Designing a minibinder against a PIN family protein

A tryptophan on a loop marks this binding site, which also offers leucine, phenylalanine and methionine side chains on helices and a tyrosine on another loop. The target is a putative PIN family toxin from a Bacteroidales toxin-antitoxin system.

Target sequence: MRLYLDTNILVFLLGDHQSLDKDVLGMIFDYSNTLYTSTTCVHELIHLFQIKKISWRNQKGRHINAEDILDSLLSMSITILPISEKNLQVYATLPFLKDHRDPFDRLIIAQAISDKATLISSDLKFQWYEKYGLTFIQNKIGFVSPERRYEAPTVARPPQM

The starting binder has 65 residues and two helices: MSEEEEREIVDSIIKVLRMMKDFLESALREIESSGDSSSESKERAEALKRRIERVEIRIFQLESI

Predicted starting complex, target first:
Amino acid sequence: MRLYLDTNILVFLLGDHQSLDKDVLGMIFDYSNTLYTSTTCVHELIHLFQIKKISWRNQKGRHINAEDILDSLLSMSITILPISEKNLQVYATLPFLKDHRDPFDRLIIAQAISDKATLISSDLKFQWYEKYGLTFIQNKIGFVSPERRYEAPTVARPPQM
Amino acid sequence: MSEEEEREIVDSIIKVLRMMKDFLESALREIESSGDSSSESKERAEALKRRIERVEIRIFQLESI
Repeated sequence: MRLYLDTNILVFLLGDHQSLDKDVLGMIFDYSNTLYTSTTCVHELIHLFQIKKISWRNQKGRHINAEDILDSLLSMSITILPISEKNLQVYATLPFLKDHRDPFDRLIIAQAISDKATLISSDLKFQWYEKYGLTFIQNKIGFVSPERRYEAPTVARPPQM
Repeated sequence: MSEEEEREIVDSIIKVLRMMKDFLESALREIESSGDSSSESKERAEALKRRIERVEIRIFQLESI
């Protein structure tokens, strides 16, 4: 199965895997599935890093940079796909459903539709696009922490799943 | 964000990589214990070994930073 991971799923995967449903995490770790994300999602992830909402340091005071983020995603076998002209053709015809106007969300939706891949996201608004050809899987646990920004997880908690 | 919080983000990535390694190793053990010696089975096993090595190298890099 081809799985597309949106920005928030990447943030959870890198920094707070407890915000991923067990089934979602199992699909990500299942070697028979192929993992993708968009350059649009990685652009947003790097942007969050650059505005100091995500700051990574080692014990020697060195900052982990955007290249370390990219290397970690690649090491997890996540392929970063550029936006194609075919994706943009779908995007150009994608309706504005209700109050959903976020251009990055709509672009990722268009990419998943055009590439016939399953989009994984915590955002329920994506289900509105299923009748336009989107296959969508919701991550539900991450919704319980609604003010989502990448934060260091509390290290004192046990590593239970 | 404090220095301890930043260090824990790195540790979070390492934890996910270790979980992924465990899943990949379990899949490899299942293939190797099946007794299937076909070229397709050998190719899948080799692909899993390469993915495990990539994950191990990344864990080592992050622990060394």

Every structure and outcome here is computed, and none is measured. Each mutant is made from the best design so far, the incumbent, and compared with it. Edits always refer to the binder, and because they come in groups, the role of any single edit is an inference.

The first mutant is M1Q/V16N. Binder Met1 has no steady partner, while Val16, in helix 1, rests against target Leu13, His17, Phe29 and Met76. True or false: predicted binding changes very little. False; it deteriorates sharply, and no reliable pose emerges. A polar amide is probably a poor match for such a nonpolar patch.

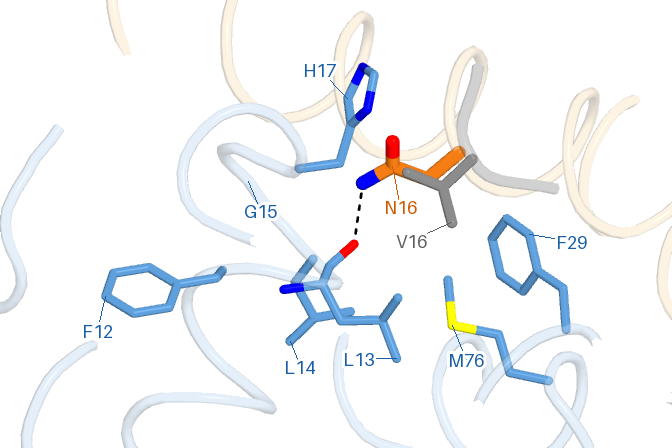
V16N beside target Leu13, His17, Phe29 and Met76, with the old side chain gray, the new one orange and target residues blue. Throughout, dashed lines are the polar contacts of just the one model drawn; the text counts only contacts that most of the models share.

In I9W/R51N/L62K, the original Ile9 lies against target Trp56, Arg51 meets target Tyr31 and hydrogen-bonds to Ser77, and Leu62 grazes target Ile64 and Ser72. The verdict? Strongly detrimental in the prediction, with the binder's placement uncertain. Crowding at position 9, a lost hydrogen bond or the new charge at 62 could each contribute.

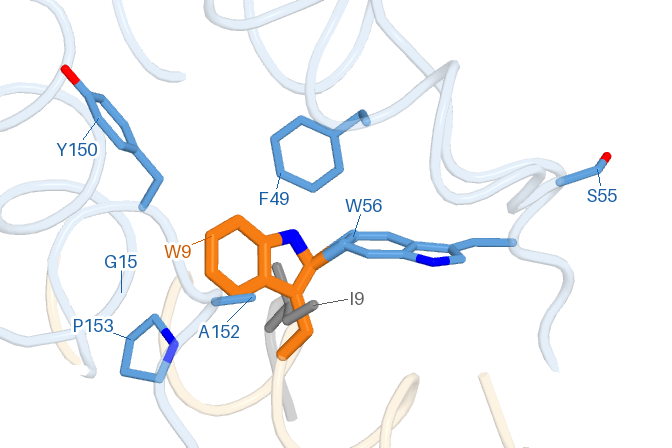
I9W near target Gly15, Phe49 and Trp56.

L62S/I65Y alters the lightly engaged Leu62 and the terminal Ile65, which packs against target Asn58 and hydrogen-bonds to it through the backbone. Briefly, what does this do to modelled binding? It impairs it. Tyr65 keeps the hydrogen bond but loses the packing, and Ser62 only brushes target Asn58. A new contact between binder Ile14 and target Gln59 apparently fails to compensate.

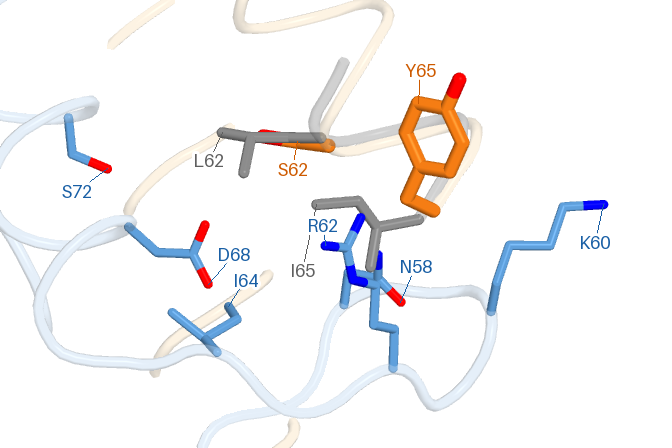
L62S/I65Y with target Asn58, Ile64 and Ser72.

E5R/K15H/L24M lies wholly in helix 1, where Glu5 has no steady contact, Lys15 leans on target His17 and Leu24 skims target Tyr31. In which direction, if any, does predicted binding move? Steeply downward. Without a dependable pose, the contacts cannot explain why.

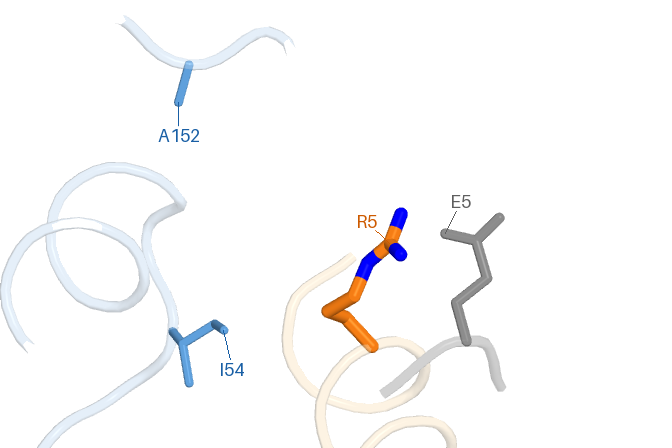
E5R with target Ile54 and Ala152.

E8F/K15F replaces Glu8, which has no lasting partner, and Lys15, the neighbor of target His17. True or false: computed binding stays about the same. False; it deteriorates. Phe15 still meets His17, and Phe8 hardly reaches target Gly15. Binder Ser12 loses its hydrogen bond to Gly15 and binder Met19 leaves His17, suggesting that the rings disturb nearby contacts while adding little.

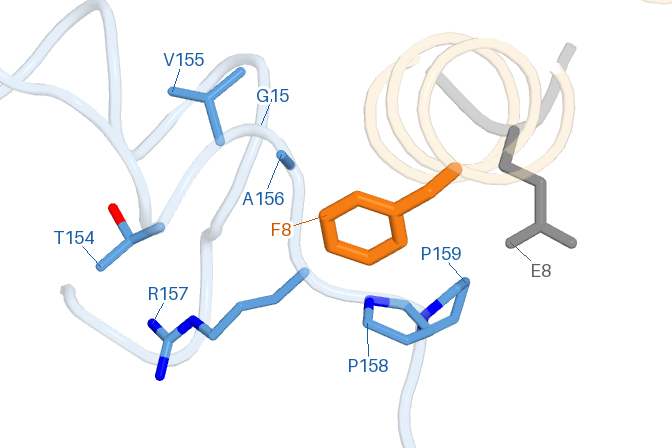
E8F beside target Gly15 and the stretch from Thr154 to Pro159.

With I9Y/K15Q/M19N, the residues replaced touch target Trp56, His17, and both His17 and Phe29, respectively. What is the predicted verdict? Highly detrimental, and the binder finds no settled position. Extra bulk at 9 and less nonpolar cover for target Phe29 are plausible causes.

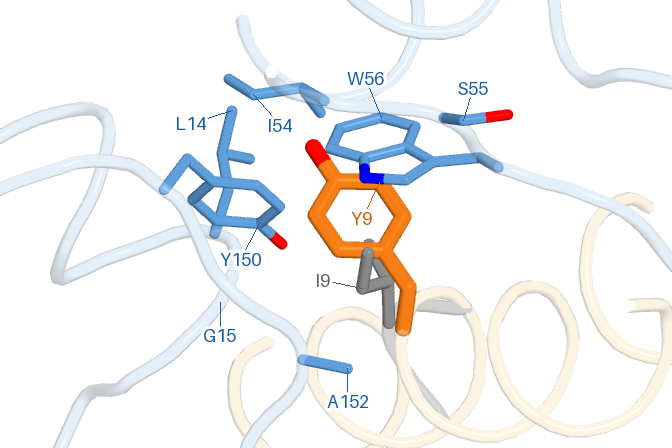
I9Y laid onto the earlier design's pose, near target Leu14, Gly15 and Trp56.

A27W/R54S/R58H spans both helices. Ala27 touches target Tyr31, both arginines touch target Ser75, and Arg58 also forms a salt bridge with target Asp68 and hydrogen bonds to its backbone and to Ser72. In short, the effect on expected binding? It is severely impaired, with no trustworthy pose. The tryptophan may not fit, or the shorter helix 2 side chains may miss their polar partners.

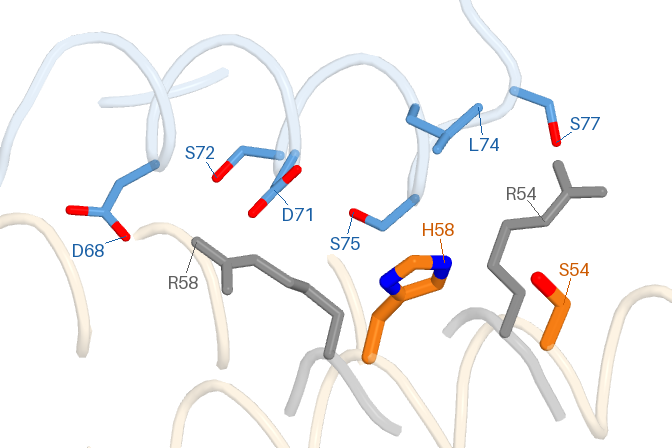
R54S/R58H facing target Asp68, Ser72 and Ser75.

S12T/L48M changes Ser12, which hydrogen-bonds to the backbone of target Leu14 and Gly15, and Leu48, which sits against target Tyr31. Which way does modelled binding go? Far downward, leaving the complex ill defined. Serine lies so near the target backbone that there may be no room for threonine's extra methyl group.

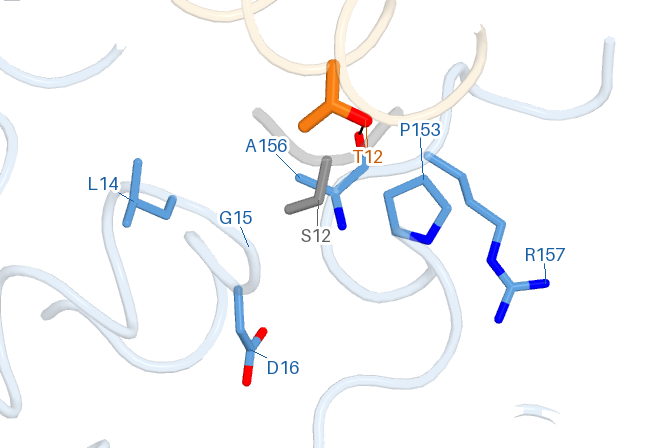
S12T next to target Leu14, Gly15 and Asp16.

I9L/K15D/F23H edits helix 1 residues that touch target Trp56, His17 and Phe29, respectively. True or false: predicted binding hardly changes. False; it improves, and this mutant becomes the incumbent. Leu9 packs against target Phe49, Asp15 hydrogen-bonds to target His17, and His23 stays on target Phe29. Binder Met1 also gains target Lys52 and Trp56. The benefit may come from leucine's different branching and from giving the target histidine a hydrogen-bond acceptor.

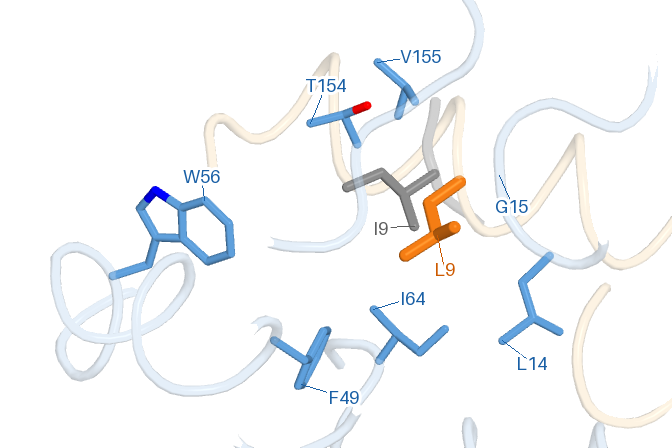
I9L among target Leu14, Phe49, Trp56 and Ile64.

Next is I13E/R54F. In the incumbent, Ile13 rests on target Leu14, and Arg54 hydrogen-bonds to the backbone of target Leu74. The verdict? Very detrimental to computed binding, and no pose is convincing. Burying a carboxylate beside leucine is likely to be costly, and a phenyl ring cannot replace arginine's hydrogen bond.

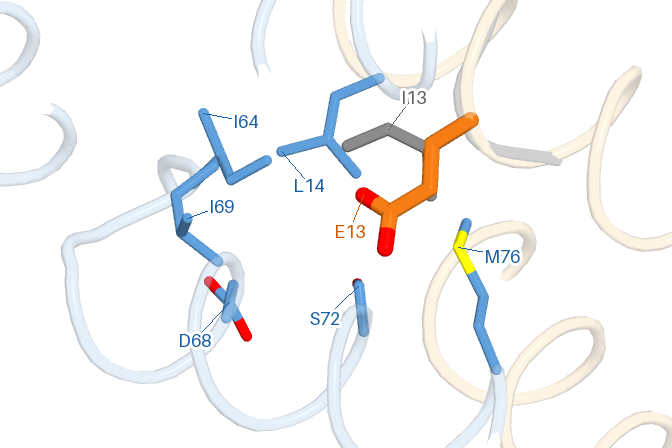
I13E laid onto the earlier design's pose, near target Leu14, Ile69 and Met76.

E5L/L9Y replaces the unengaged Glu5 and the leucine that meets target Phe49. Briefly, how does predicted binding fare? It is impaired. The pose shifts, Leu5 grazes target Lys53, and Tyr9 reaches target Val11, Gly15, Asp16, Ile54 and Trp56, with backbone hydrogen bonds to Ser55 and Arg57. Binder Met1, however, loses target Lys52 and Trp56. The ring seems to gain its contacts by displacing a better arrangement.

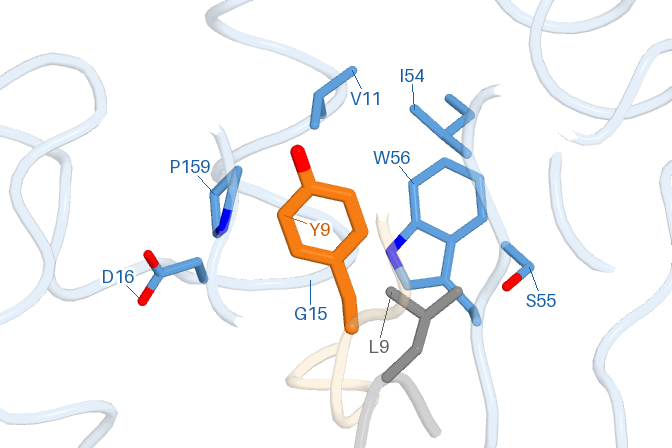
L9Y among target Val11, Gly15, Asp16, Ile54 and Trp56.

R44K/R58N lies in helix 2. Arg44 has no steady contact, whereas Arg58 spans target Asp68, Asp71, Ser72 and Ser75, with a salt bridge to Asp68. In which direction does expected binding change? Upward, and both edits join the incumbent. Lys44 remains unengaged, Asn58 hydrogen-bonds to target Ser72 and Ser75, and binder Leu9 and Leu62 gain target Ile64 and Asp68, respectively. The salt bridge is dispensable here, perhaps because a compact amide suits the serines and lets the helix settle.

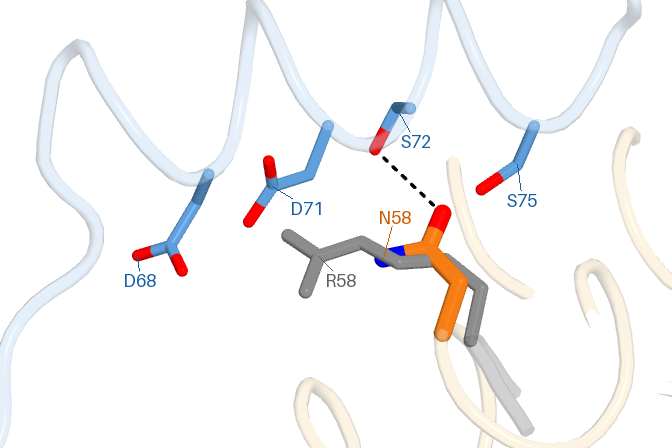
R58N opposite target Asp68, Asp71, Ser72 and Ser75.

Consider E6D/D15Y/V16L. Glu6 now lies against target Trp56 and hydrogen-bonds to His63 and the Ile64 backbone. Asp15 bonds to target His17, and Val16 nestles among target Leu13, Phe29 and Met76. True or false: modelled binding is little affected. False; it deteriorates greatly, with no reliable placement. Even conservative edits alter reach: Asp6 may be too short and Leu16 too large, while Tyr15 removes a carboxylate.

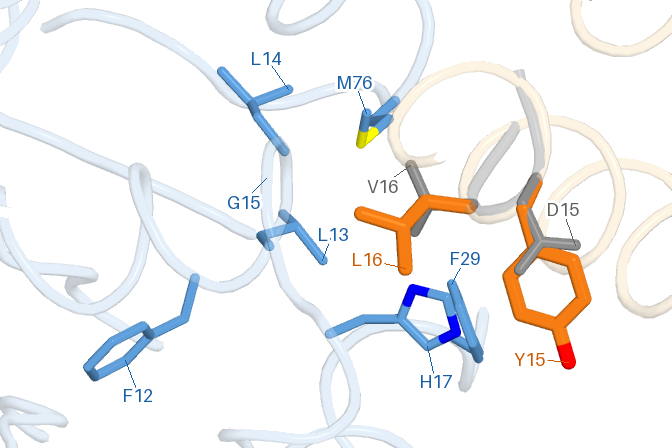
D15Y/V16L laid onto the earlier design's pose, by target Leu13, His17, Phe29 and Met76.

E6N/V16R changes the same glutamate on the target's His63 loop and the same valine in the nonpolar patch. The predicted verdict? Strongly detrimental. The binder adopts a different pose, with Asn6 on target Lys22 and Arg16 touching target Tyr31 and bonding to the Phe29 backbone. A long, charged side chain probably cannot occupy the valine's place.

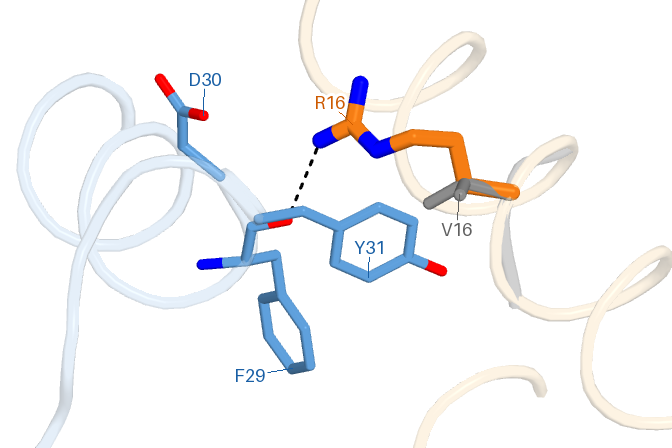
V16R with the old binder laid onto the new pose, beside target Phe29, Asp30 and Tyr31.

In D15T/I65N, the outgoing Asp15 bonds to target His17, and Ile65 lies along target Arg62, His63 and Ile64. In brief, what happens to computed binding? It is badly impaired. Thr15 only brushes target His17, Asn65 scarcely reaches target Asn58 and Arg62, and binder Met1 loses its hydrogen bond to target Trp56. The binder appears to loosen at both edited sites.

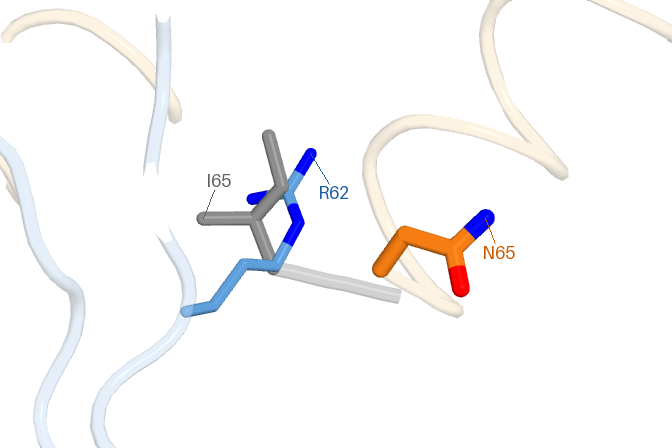
I65N with the old binder laid onto the new pose, near target Arg62.

D15F/I65Y puts rings at those same positions, facing target His17 and the Arg62 to Ile64 loop. Which way does predicted binding move? Sharply downward. Tyr65 keeps the loop contacts and adds a hydrogen bond to target Asp68, but Phe15 touches His17 without bonding to it, and binder Met1 leaves target Trp56. These losses presumably outweigh the gain.

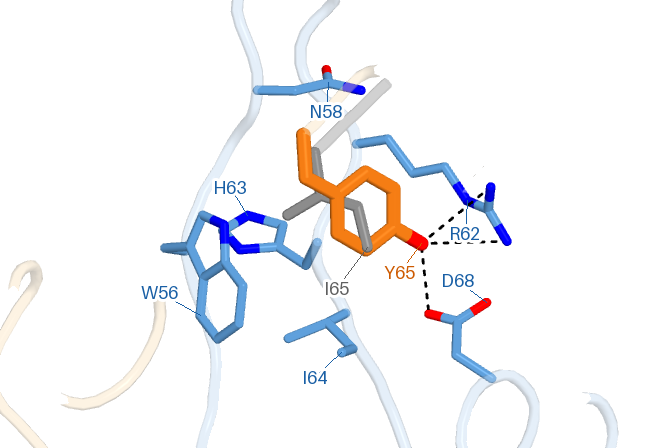
I65Y alongside target Arg62, His63, Ile64 and Asp68.

S2T/L24H alters Ser2, in the opening loop, and Leu24, in helix 1, which lightly touch target Trp56 and Tyr31, respectively. True or false: predicted binding changes very little. False; it improves, and both edits are kept. Thr2 still only grazes Trp56, but His24 packs against Tyr31, joined by binder Lys44 and Arg51. Fuller enclosure of the target tyrosine may outweigh the hydrogen bonds lost to target Ser75 and Ser77.

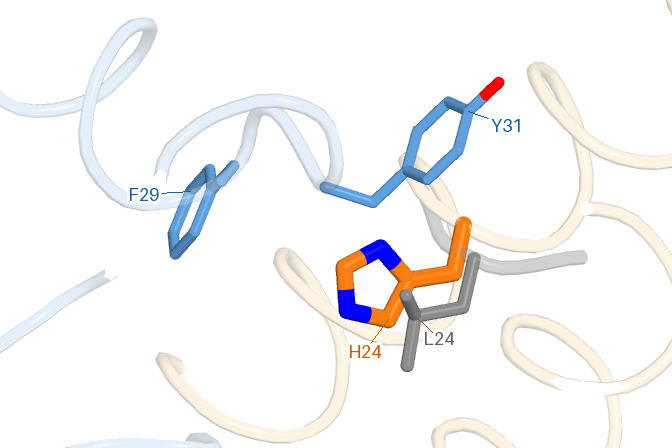
L24H beside target Phe29 and Tyr31.

This mutant is the best design overall. It carries S2T/I9L/K15D/F23H/L24H/R44K/R58N, has a confidently modelled interface, and is predicted to bind far better than the starting design.

Final sequence: MTEEEERELVDSIIDVLRMMKDHHESALREIESSGDSSSESKEKAEALKRRIERVEINIFQLESI

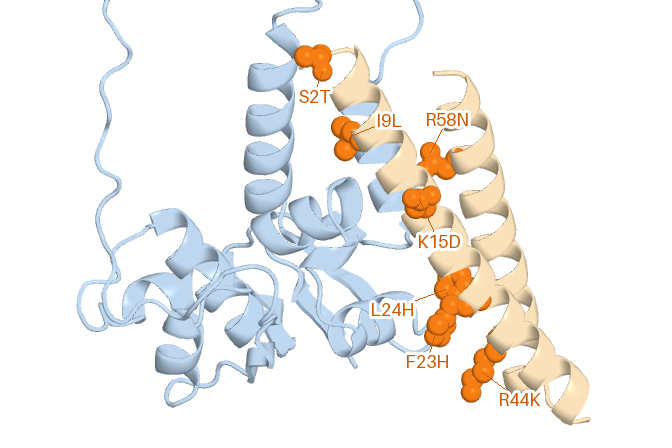
The final complex, with the target pale blue, the binder pale orange and side chains that differ from the start as orange spheres.

Against this target, the predictions favor a nonpolar face on helix 1. Binder Leu9 and Val10 meet target Ile64, with Leu9 also on Phe49, and binder Ile13 meets target Leu14. Binder Val16, Leu17, Met19 and Met20 cover the patch around target Phe29 and Met76. Farther along, binder His23 rests on Phe29, while His24, Ala27, Lys44, Leu48 and Arg51 surround target Tyr31. At the binder's end, isoleucine is the preferred residue among those tried at 65.

Around this core, the predictions favor polar side chains of suitable reach: Glu6 for target His63 and the Ile64 backbone, Ser12 for the target backbone at Leu14 and Gly15, Arg54 for that at Leu74, and Asn58 for target Ser72. Aspartate is also favored at 15, although its bond to target His17 is not a steady feature of the final model. Bearing in mind that no edit is tested alone, they argue against aromatic rings at 9, 15 or 65, extra bulk at 12, a charge at 13, shorter side chains at 6, and anything larger or more polar than valine at 16.